# Mutations in a minibinder against NADH-quinone oxidoreductase subunit F

## The starting design

The starting design is a 78-residue minibinder that lays one of its strands alongside a strand of its target, bacterial NADH-quinone oxidoreductase subunit F. All structures and binding outcomes described here are computed, not measured.

Target sequence: MGTPFKDLREMAGGVSNGRKLKAVIPGGSSVPVLPGDIMMDCTMDYDSIAKAGSMLGSGAVIVMDETTDMVLTLRRIARFYFSESCGQCTPCREGTGWLYRMLNRIIDGQGLPEDITRLEEVSHKIEGRTICALGDAAAMPVWSFIKHYRHEFEYYVEHKRSIIENAA

Starting binder sequence: RFYSSRGYKVGPFSPRDFDPDTGRYIGFEVILRFPAGEHVTLESFRRRREEFLRRNGFADVEYDDSDEEIERMLDAVN

Predicted starting complex, target first:
Amino acid sequence: MGTPFKDLREMAGGVSNGRKLKAVIPGGSSVPVLPGDIMMDCTMDYDSIAKAGSMLGSGAVIVMDETTDMVLTLRRIARFYFSESCGQCTPCREGTGWLYRMLNRIIDGQGLPEDITRLEEVSHKIEGRTICALGDAAAMPVWSFIKHYRHEFEYYVEHKRSIIENAA
Amino acid sequence: RFYSSRGYKVGPFSPRDFDPDTGRYIGFEVILRFPAGEHVTLESFRRRREEFLRRNGFADVEYDDSDEEIERMLDAVN
């Protein structure tokens, strides 16, 4: 049984500067995100993280607090996987580009409510259909961010701006 | 503060990532995990940090930590 995540966070010392834990990506940017409250009940082992719906990586843990805009973060990740696509198979090349462009539309205030559902659907169609693991890495953040933080995407569609106020 | 816990040492850092189109801060923290038996140096910490950032799409972000601060934290756990 692995170290409880709450102990790992306490050991890190700097992650809770008076701000509420929002989200954790336990295996880097290529695995599903988990809500902070779910992650606080996890231990840092494969079985616990898998039961919660994500994957434990070999490296680092990404921790986000209440000031993090989940839609912008997802676009940042999606841009990376689009740029890393080698272009060898159609689902990967076309799919990663489409995911990135749709997130841009939502962030730019041009998204429609059905775009959020289509993002989720397309990410599932990419997952498991590429020659290499890049398709899975590109897809899992998209559907997991939408699964847990759909209201932030909806806010962008309705209000044409982030639900997160810029504190700086 | 770094601690060893069941085969891991931990070292948080906070990338300073700003979205170029909106100017909004994309704030997150990364907790690096190292095997407890590994002697973590300033150079190996930086290498692991750079590898993580490169593999995860954040190779061009900055982070605000001094070498002296990192070395002090590493001395406490090595």
């Amino acid at each position: 049984m692995g170290t409880p995540f709450k102990d790992l966070r306490e050991m890190a010392g700097g992650v809770s500067n008076g701000r509420k834990l929002k989200a954790v990506i336990p295996g880097g940017s290529s695995v599903p995100v988990l809500p902070g409250d779910i992650m606080m009940d996890c231990t840092m082992d494969y079985d616990s993280i898998a039961k919660a719906g994500s994957m434990l990586g070999s490296g680092a843990v990404i921790v986000m607090d209440e000031t993090t805009d989940m839609v912008l973060t997802l676009r940042r990740i999606a841009r990376f996987y689009f740029s890393e696509s080698c272009g060898q198979c159609t689902p990967c090349r076309e799919g990663t580009g489409w995911l990135y462009r749709m997130l841009n539309r939502i962030i730019d205030g041009q998204g429609l409510p059905e775009d959020i559902t289509r993002l989720e659907e397309v990410s599932h169609k990419i997952e498991g259909r590429t020659i290499c693991a890049l398709g899975d890495a590109a897809a899992m953040p998209v559907w997991s961010f939408i699964k847990h933080y759909r209201h932030e995407f909806e806010y962008y569609v309705e209000h044409k701006r982030s639900i997160i106020e810029n504190a700086a | 503060r770094f601690y060893s816990s069941r085969g891991y040492k931990v070292g948080p850092f906070s990338p300073r990532d700003f979205d170029p189109d909106t100017g909004r801060y994309i704030g997150f923290e990364v907790i690096l995990r190292f095997p407890a038996g590994e002697h973590v140096t300033l150079e190996s910490f930086r290498r692991r940090r750079e590898e993580f950032l490169r593999r995860n799409g954040f190779a061009d972000v900055e982070y605000d930590d001094s070498d002296e601060e990192i070395e002090r934290m590493l001395d406490a756990v090595n």

In the binder's fourth strand, Glu29 and Ile31 form backbone hydrogen bonds with target Val63 and Val61, while the side chains of Ile31 and Arg33 reach target Leu8. From the binder's first helix, Phe52 covers target Ala60 and Ile62, and Asn56 hydrogen-bonds to target Ser29. Binder Arg24 and Ile26 rest against a target helix at Leu72. Further along that helix, target Arg75 forms a salt bridge with binder Asp19, and target Arg76 pairs with binder Asp17 and Asp60.

## Trial 1: F58H+V61I

The F58H+V61I variant is predicted to bind more loosely than the starting design, which remains the current lead. Binder loop residue Phe58 lies against target Arg76, and His58 keeps that contact while adding a hydrogen bond. Binder Val61 only grazes Arg76, and Ile61 has no lasting partner. A phenyl ring may suit the arginine better than a smaller, polar imidazole, but the two mutations are not separated.

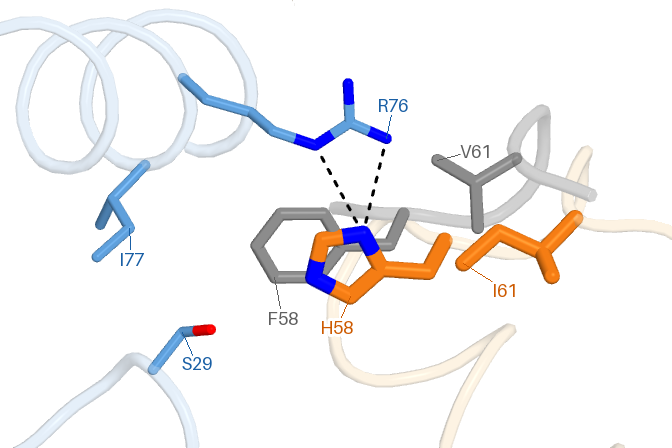
F58H+V61I near target Ser29, Arg76 and Ile77, with old side chains in gray, new ones in orange and target residues in blue. Throughout, dashed lines are the polar contacts of just the one model drawn; only those that persist from model to model count as bonds in the text.

## Trial 2: D60I

Where D60I is made, predicted affinity drops, and the mutation is not kept. Asp60, in the same binder loop, forms a salt bridge with target Arg76, whereas Ile60 makes no persistent contact. Losing a complementary charge beside this basic patch is the likely cost.

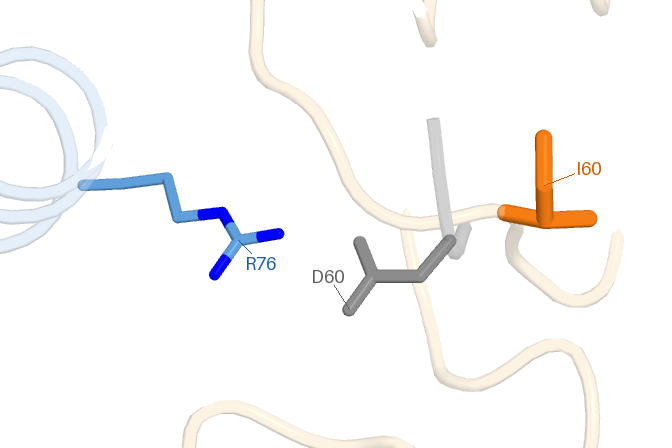
D60I beside target Arg76.

## Trial 3: R54I

Taken alone, R54I is expected to bind about as tightly as the current lead, which stays in place. Arginine and isoleucine at this position in the binder's first helix both merely brush target Phe80. The added hydrophobicity apparently finds little surface to bury.

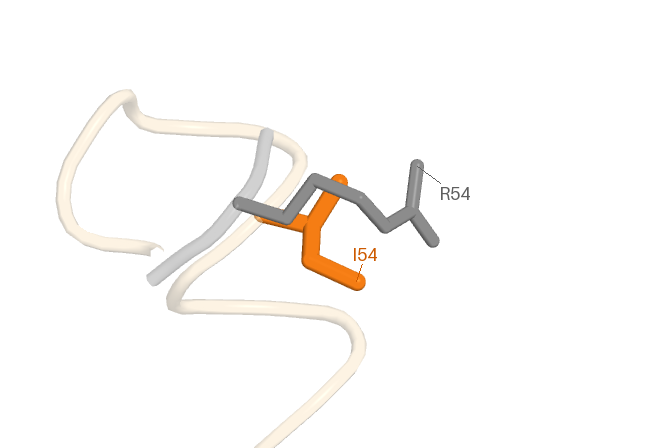
R54I, with no target residue close enough to be drawn.

## Trial 4: D21E+R55K

The D21E+R55K variant is modelled as neither stronger nor weaker than the current lead and is set aside. Binder loop residue Asp21 scarcely reaches target Arg75. The longer Glu21 forms salt bridges with target Arg75 and Arg79 and a hydrogen bond with target Tyr100. Binder Lys55, like the arginine before it, skims target Phe80. The new polar contacts bring no net gain, perhaps because they replace favorable interactions with water.

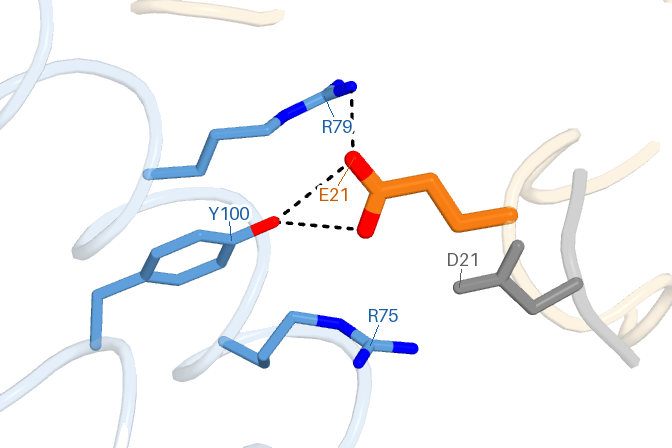
D21E with target Arg75, Arg79 and Tyr100.

## Trial 5: E29D

With E29D introduced, computed affinity holds steady, and the current lead is unchanged. The shorter side chain exchanges contact with target Val15 for a hydrogen bond to target Ser16, and binder Tyr3 settles against target Leu56 and Ser58. Backbone pairing with target Val63 survives, which may explain the tolerance.

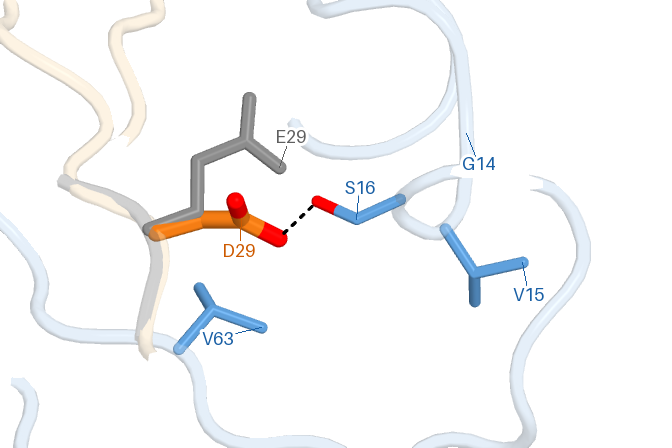
E29D with target Gly14, Val15, Ser16 and Val63.

## Trial 6: F2W+R55I

F2W+R55I is predicted to make little difference and is not carried forward. Phe2, in the binder's N-terminal loop, has no stable contact, while the larger Trp2 meets target Ser58. Binder Tyr3 gains hydrogen bonds to target Thr3 and contact with target Asp45. Binder position 55 stays at the fringe of target Phe80. The added contacts do not translate into a better outcome.

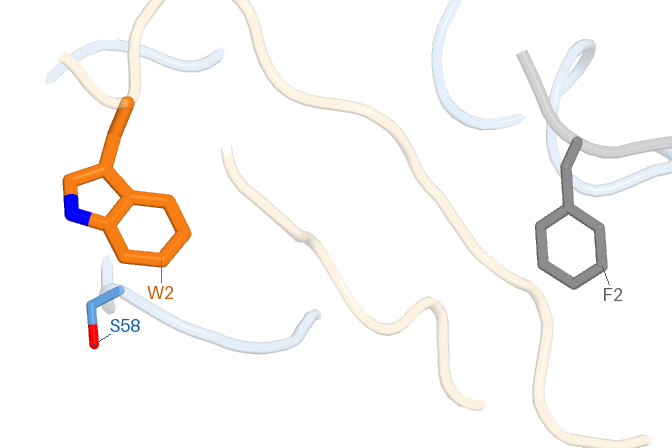
F2W near target Ser58, with the old binder laid onto the new pose.

## Trial 7: R48Q+R55H

The R48Q+R55H variant is predicted to be a looser binder than the current lead and is discarded. In the binder's first helix, Arg48 has no regular partner and Arg55 only grazes target Phe80. The variant cannot be placed reliably on the target, so contacts cannot explain the decline.

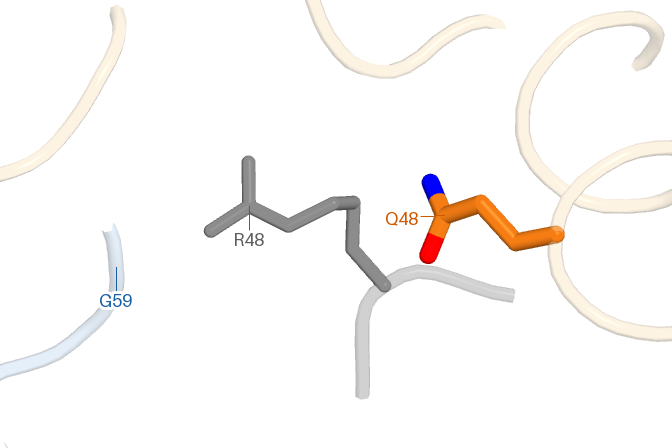
R48Q near target Gly59, with the variant laid onto the earlier design's pose.

## Trial 8: E29Q

Where E29Q is made, predicted affinity is preserved, and the current lead stands. Binder Gln29 keeps the backbone bond to target Val63 and leans on that residue instead of Val15. Binder Arg24 gains a hydrogen bond to target Tyr156, while binder Asp17 loses its salt bridge with target Arg76. A negative charge at position 29 appears dispensable.

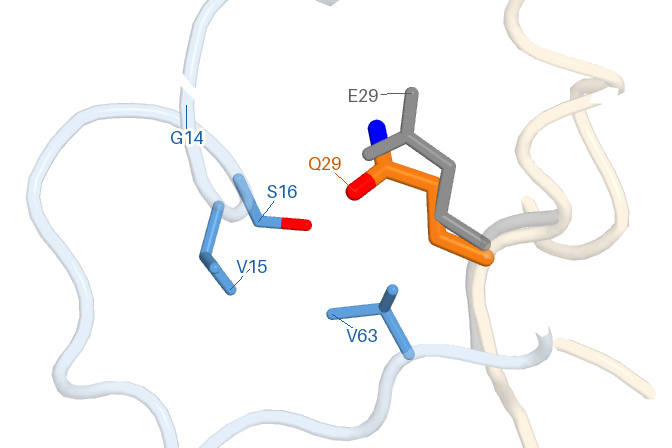
E29Q with target Gly14, Val15, Ser16 and Val63.

## Trial 9: Y3F+E29Q

The Y3F+E29Q variant is expected to bind about as tightly as the current lead and is not adopted. Binder Tyr3 has no consistent contact, whereas Phe3, lacking the hydroxyl, meets the hydrophobic target Met44. Binder Gln29 stays paired with target Val63, but the pose shifts. Binder Gly27 gains a backbone bond to target Asp65, and binder Phe58 reaches target Ile77. Possibly offsetting this, binder Asp17 loses its salt bridge with target Arg76, and binder Ile26 leaves target Leu72.

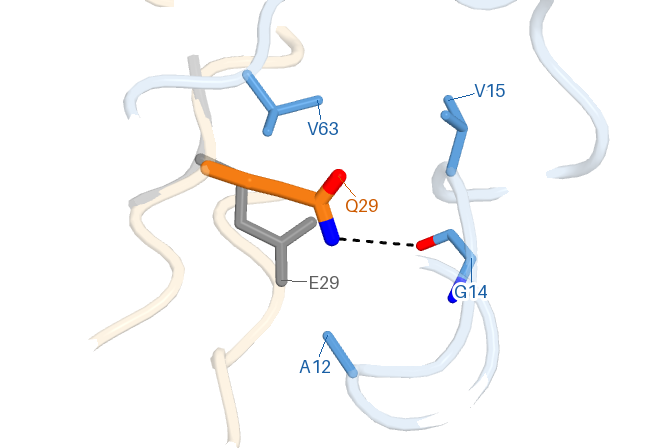
E29Q with target Ala12, Gly14, Val15 and Val63.

## Trial 10: F2L

The F2L variant is modelled as the stronger binder and replaces the starting design as the current lead. Neither Phe2 nor Leu2 in the binder's N-terminal loop makes sustained contact with the target, so the contacts do not explain the gain.

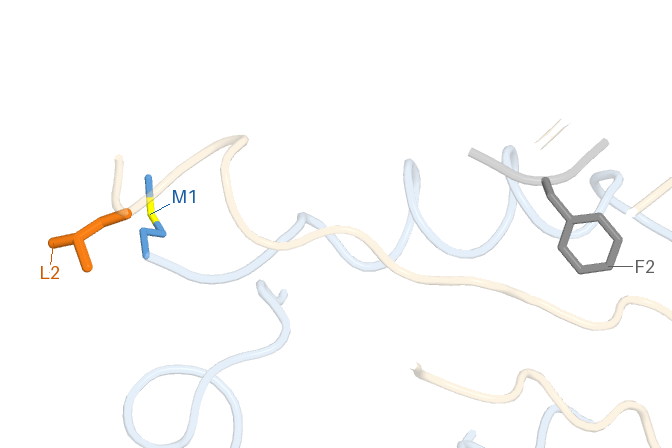
F2L near target Met1, with the old binder laid onto the new pose.

## Trial 11: Y3R+D21E

With Y3R+D21E introduced into the F2L design, computed affinity falls, and neither mutation is kept. Binder Arg3 forms a backbone bond with target Thr3 that Tyr3 lacks, while binder position 21 loses its marginal contact with target Arg75. Binder Asp17 no longer rests against target Arg76, and the backbone of binder Asn56 loses its bond to target Ser29. These distant losses may outweigh the new bond.

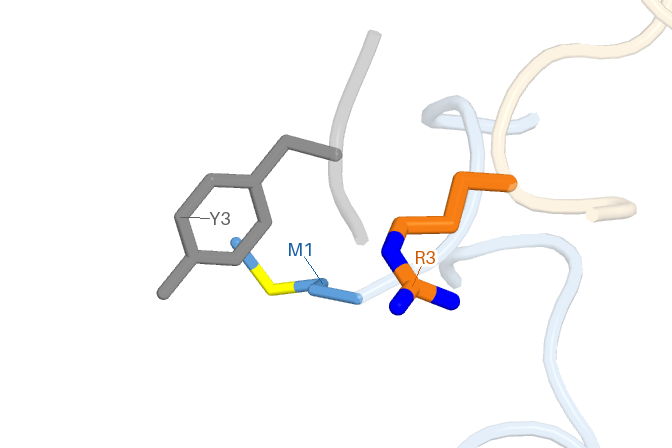
Y3R near target Met1, with the old binder laid onto the new pose.

## Trial 12: G27P+R33I

G27P+R33I gives a large predicted improvement, and both mutations join F2L in the current lead. In the binder's third strand, Pro27 keeps the backbone bond that glycine makes to target Thr68. In the fourth, Ile33 retains arginine's contacts with target Leu8 and Gly59, including backbone pairing with Gly59, but not its contact with Val61. Binder Tyr3 now engages target Thr3 and Leu8, while binder Phe28 eases off target Ile62.

Proline restricts a backbone that glycine leaves flexible, and the β-branched isoleucine favors strands and removes a charge beside a nonpolar patch. Either could help hold the binder in its bound shape, but neither is tested alone.

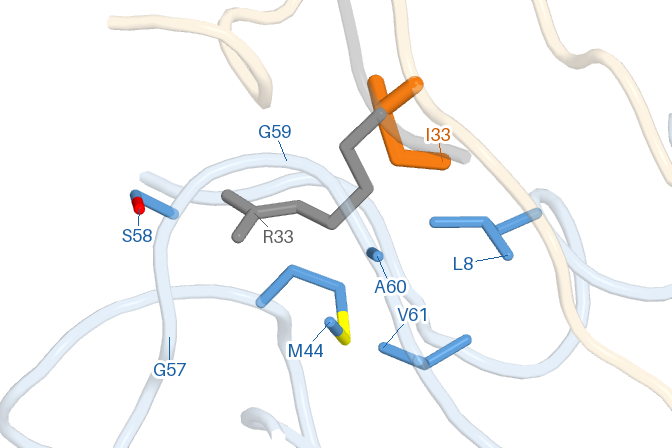
R33I with target Leu8, Met44 and the segment from Gly57 to Val61.

## Trial 13: D21E

The D21E variant is predicted to be on par with the current lead and is not retained. Binder Asp21 already forms a salt bridge with target Arg75 in this design, and Glu21 reproduces it. Binder Phe28 regains contact with target Ile62. This neutral result points toward Y3R as the liability in trial 11, although the background differs.

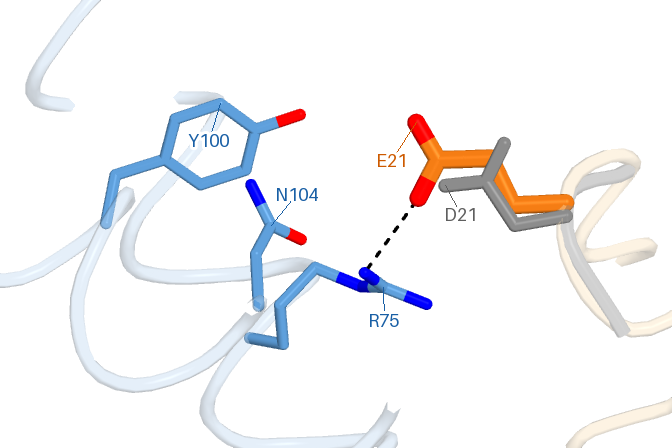
D21E with target Arg75, Tyr100 and Asn104.

## Trial 14: I31V

Where I31V is made, modelled affinity is maintained, and the current lead keeps Ile31. Valine preserves the backbone pairing with target Val61 and the contacts with target Leu8 and Ala12, while leaning on Val61 in place of Val63. Either β-branched hydrophobic residue seems adequate at this strand position.

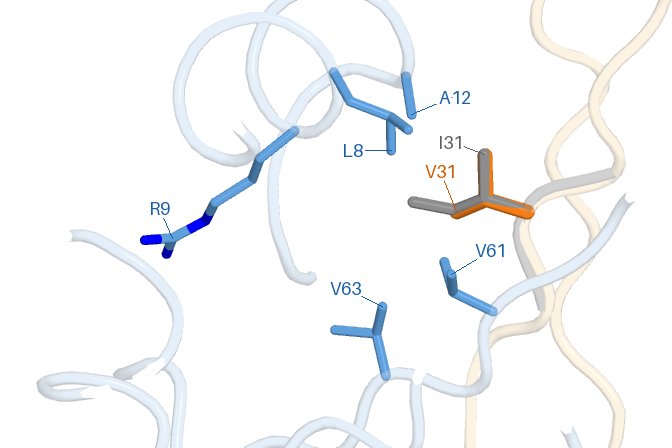
I31V with target Leu8, Arg9, Ala12, Val61 and Val63.

## Trial 15: E29S+A59P

The E29S+A59P variant is expected to bind more tightly than the current lead and takes its place. Binder Glu29 offers only backbone pairing with target Val63 at this stage. Ser29 keeps that pairing, nestles against target Val15 and hydrogen-bonds to its backbone. Binder loop residue Ala59 brushes target Arg76, while Pro59 has no lasting contact.

Binder Phe18 and Asp19 gain polar bonds to target Arg76, and binder Phe58 reaches target Ile77, although binder Tyr3, Asp17 and Ile31 give up some contact. The short hydroxyl side chain, a stiffer loop or both may account for the gain.

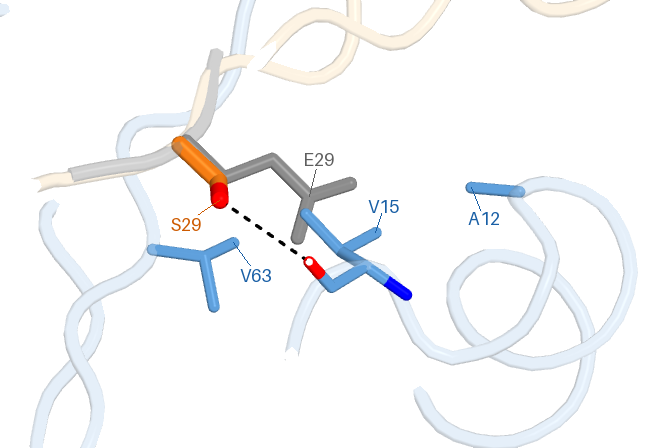
E29S with target Ala12, Val15 and Val63.

## Trial 16: F28Y+S29A

Built from the current lead, the F28Y+S29A variant is modelled as a much weaker binder and is dropped. Binder Ala29 still meets target Val15 and Val63 but has no hydroxyl to bond with the Val15 backbone. Binder loop residue Tyr28 presses on target Ile62, where Phe28 only skims the surface. Binder Asp19 loses its salt bridge with target Arg76, and binder Arg24 disengages from target Asp69 and Leu72.

The missing serine bond may contribute, as may a tyrosine hydroxyl near a largely nonpolar surface. The trial does not distinguish them.

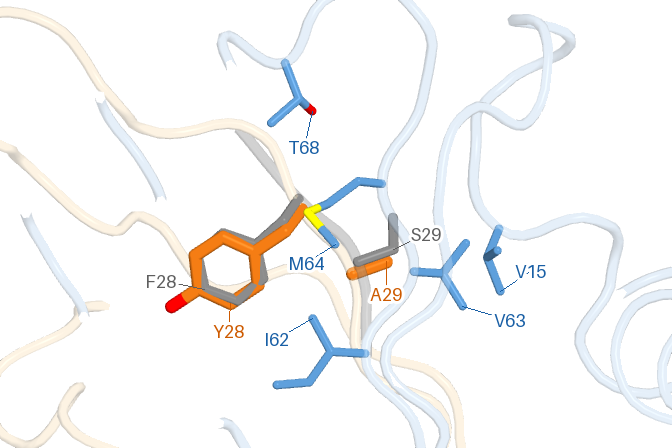
F28Y+S29A with target Val15, Ile62, Val63, Met64 and Thr68.

## Trial 17: Y25R

With Y25R introduced, predicted affinity falls, and the current lead is retained. Tyr25, in the binder's third strand, bonds through its backbone to target Asn166, whereas Arg25 only grazes target Leu72. Binder Phe18 and Asp19 lose their bonds to target Arg76, and new contacts from binder Tyr3, Ile26 and Pro27 apparently do not compensate. The aromatic ring may support the local fold, or added positive charge may be unfavorable near the target's arginines.

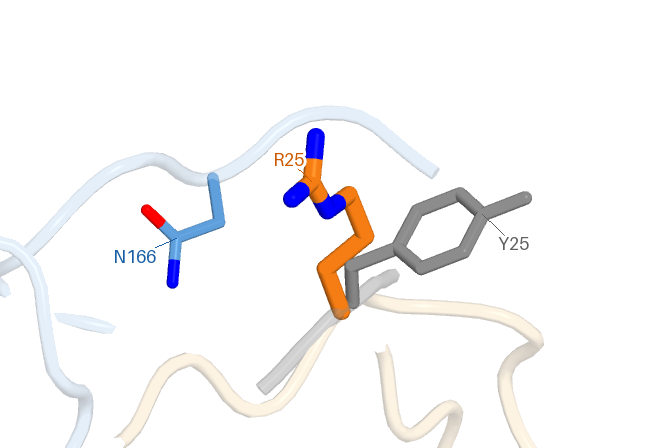
Y25R near target Asn166.

## The final design

The best design overall is F2L+G27P+E29S+R33I+A59P, from trial 15. It is predicted to bind far better than the starting design, and its interface is modelled with confidence.

Final binder sequence: RLYSSRGYKVGPFSPRDFDPDTGRYIPFSVILIFPAGEHVTLESFRRRREEFLRRNGFPDVEYDDSDEEIERMLDAVN

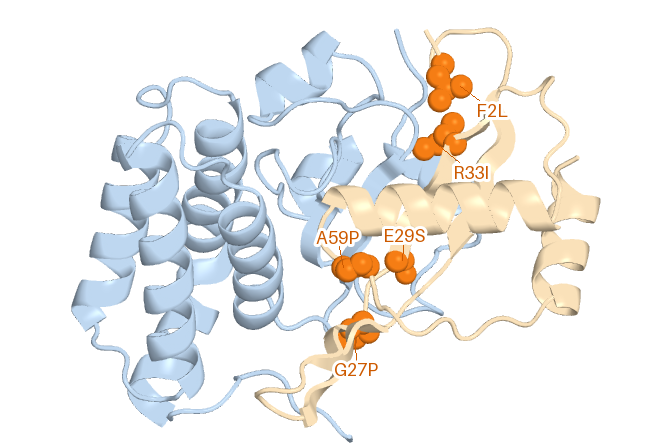
The whole final complex, with the target in pale blue, the binder in pale orange and side chains that differ from the start as orange spheres.

## What this target wants from a binder

The predictions favor a binder strand whose positions 29, 31 and 33 pair with the backbone of target Val63, Val61 and Gly59. The preferred combination has serine at 29, bonding to target Val15, and β-branched hydrophobic residues at 31 and 33. It also has prolines at 27 and 59, whose effects are not separated from those of Ile33 and Ser29, respectively. Leucine is favored over phenylalanine at binder position 2 without an evident contact to explain it.

Around this strand, the models place binder Tyr3, Tyr8, Val10, Ile26 and Phe52 on largely nonpolar target surface, with binder Asn56 bonding to target Ser29. Target Arg75 and Arg76 favor acidic partners, supplied by binder Asp17, Asp19 and Asp21, with the ring of binder Phe58 alongside. Binder Arg24 complements target Asp69.

The predictions argue against replacing binder Asp60 with isoleucine or Tyr25 with arginine, and against F58H+V61I, R48Q+R55H, Y3R+D21E and especially F28Y+S29A. Lengthening the acid at binder position 21 or adding hydrophobicity at the peripheral position 54 brings no predicted benefit.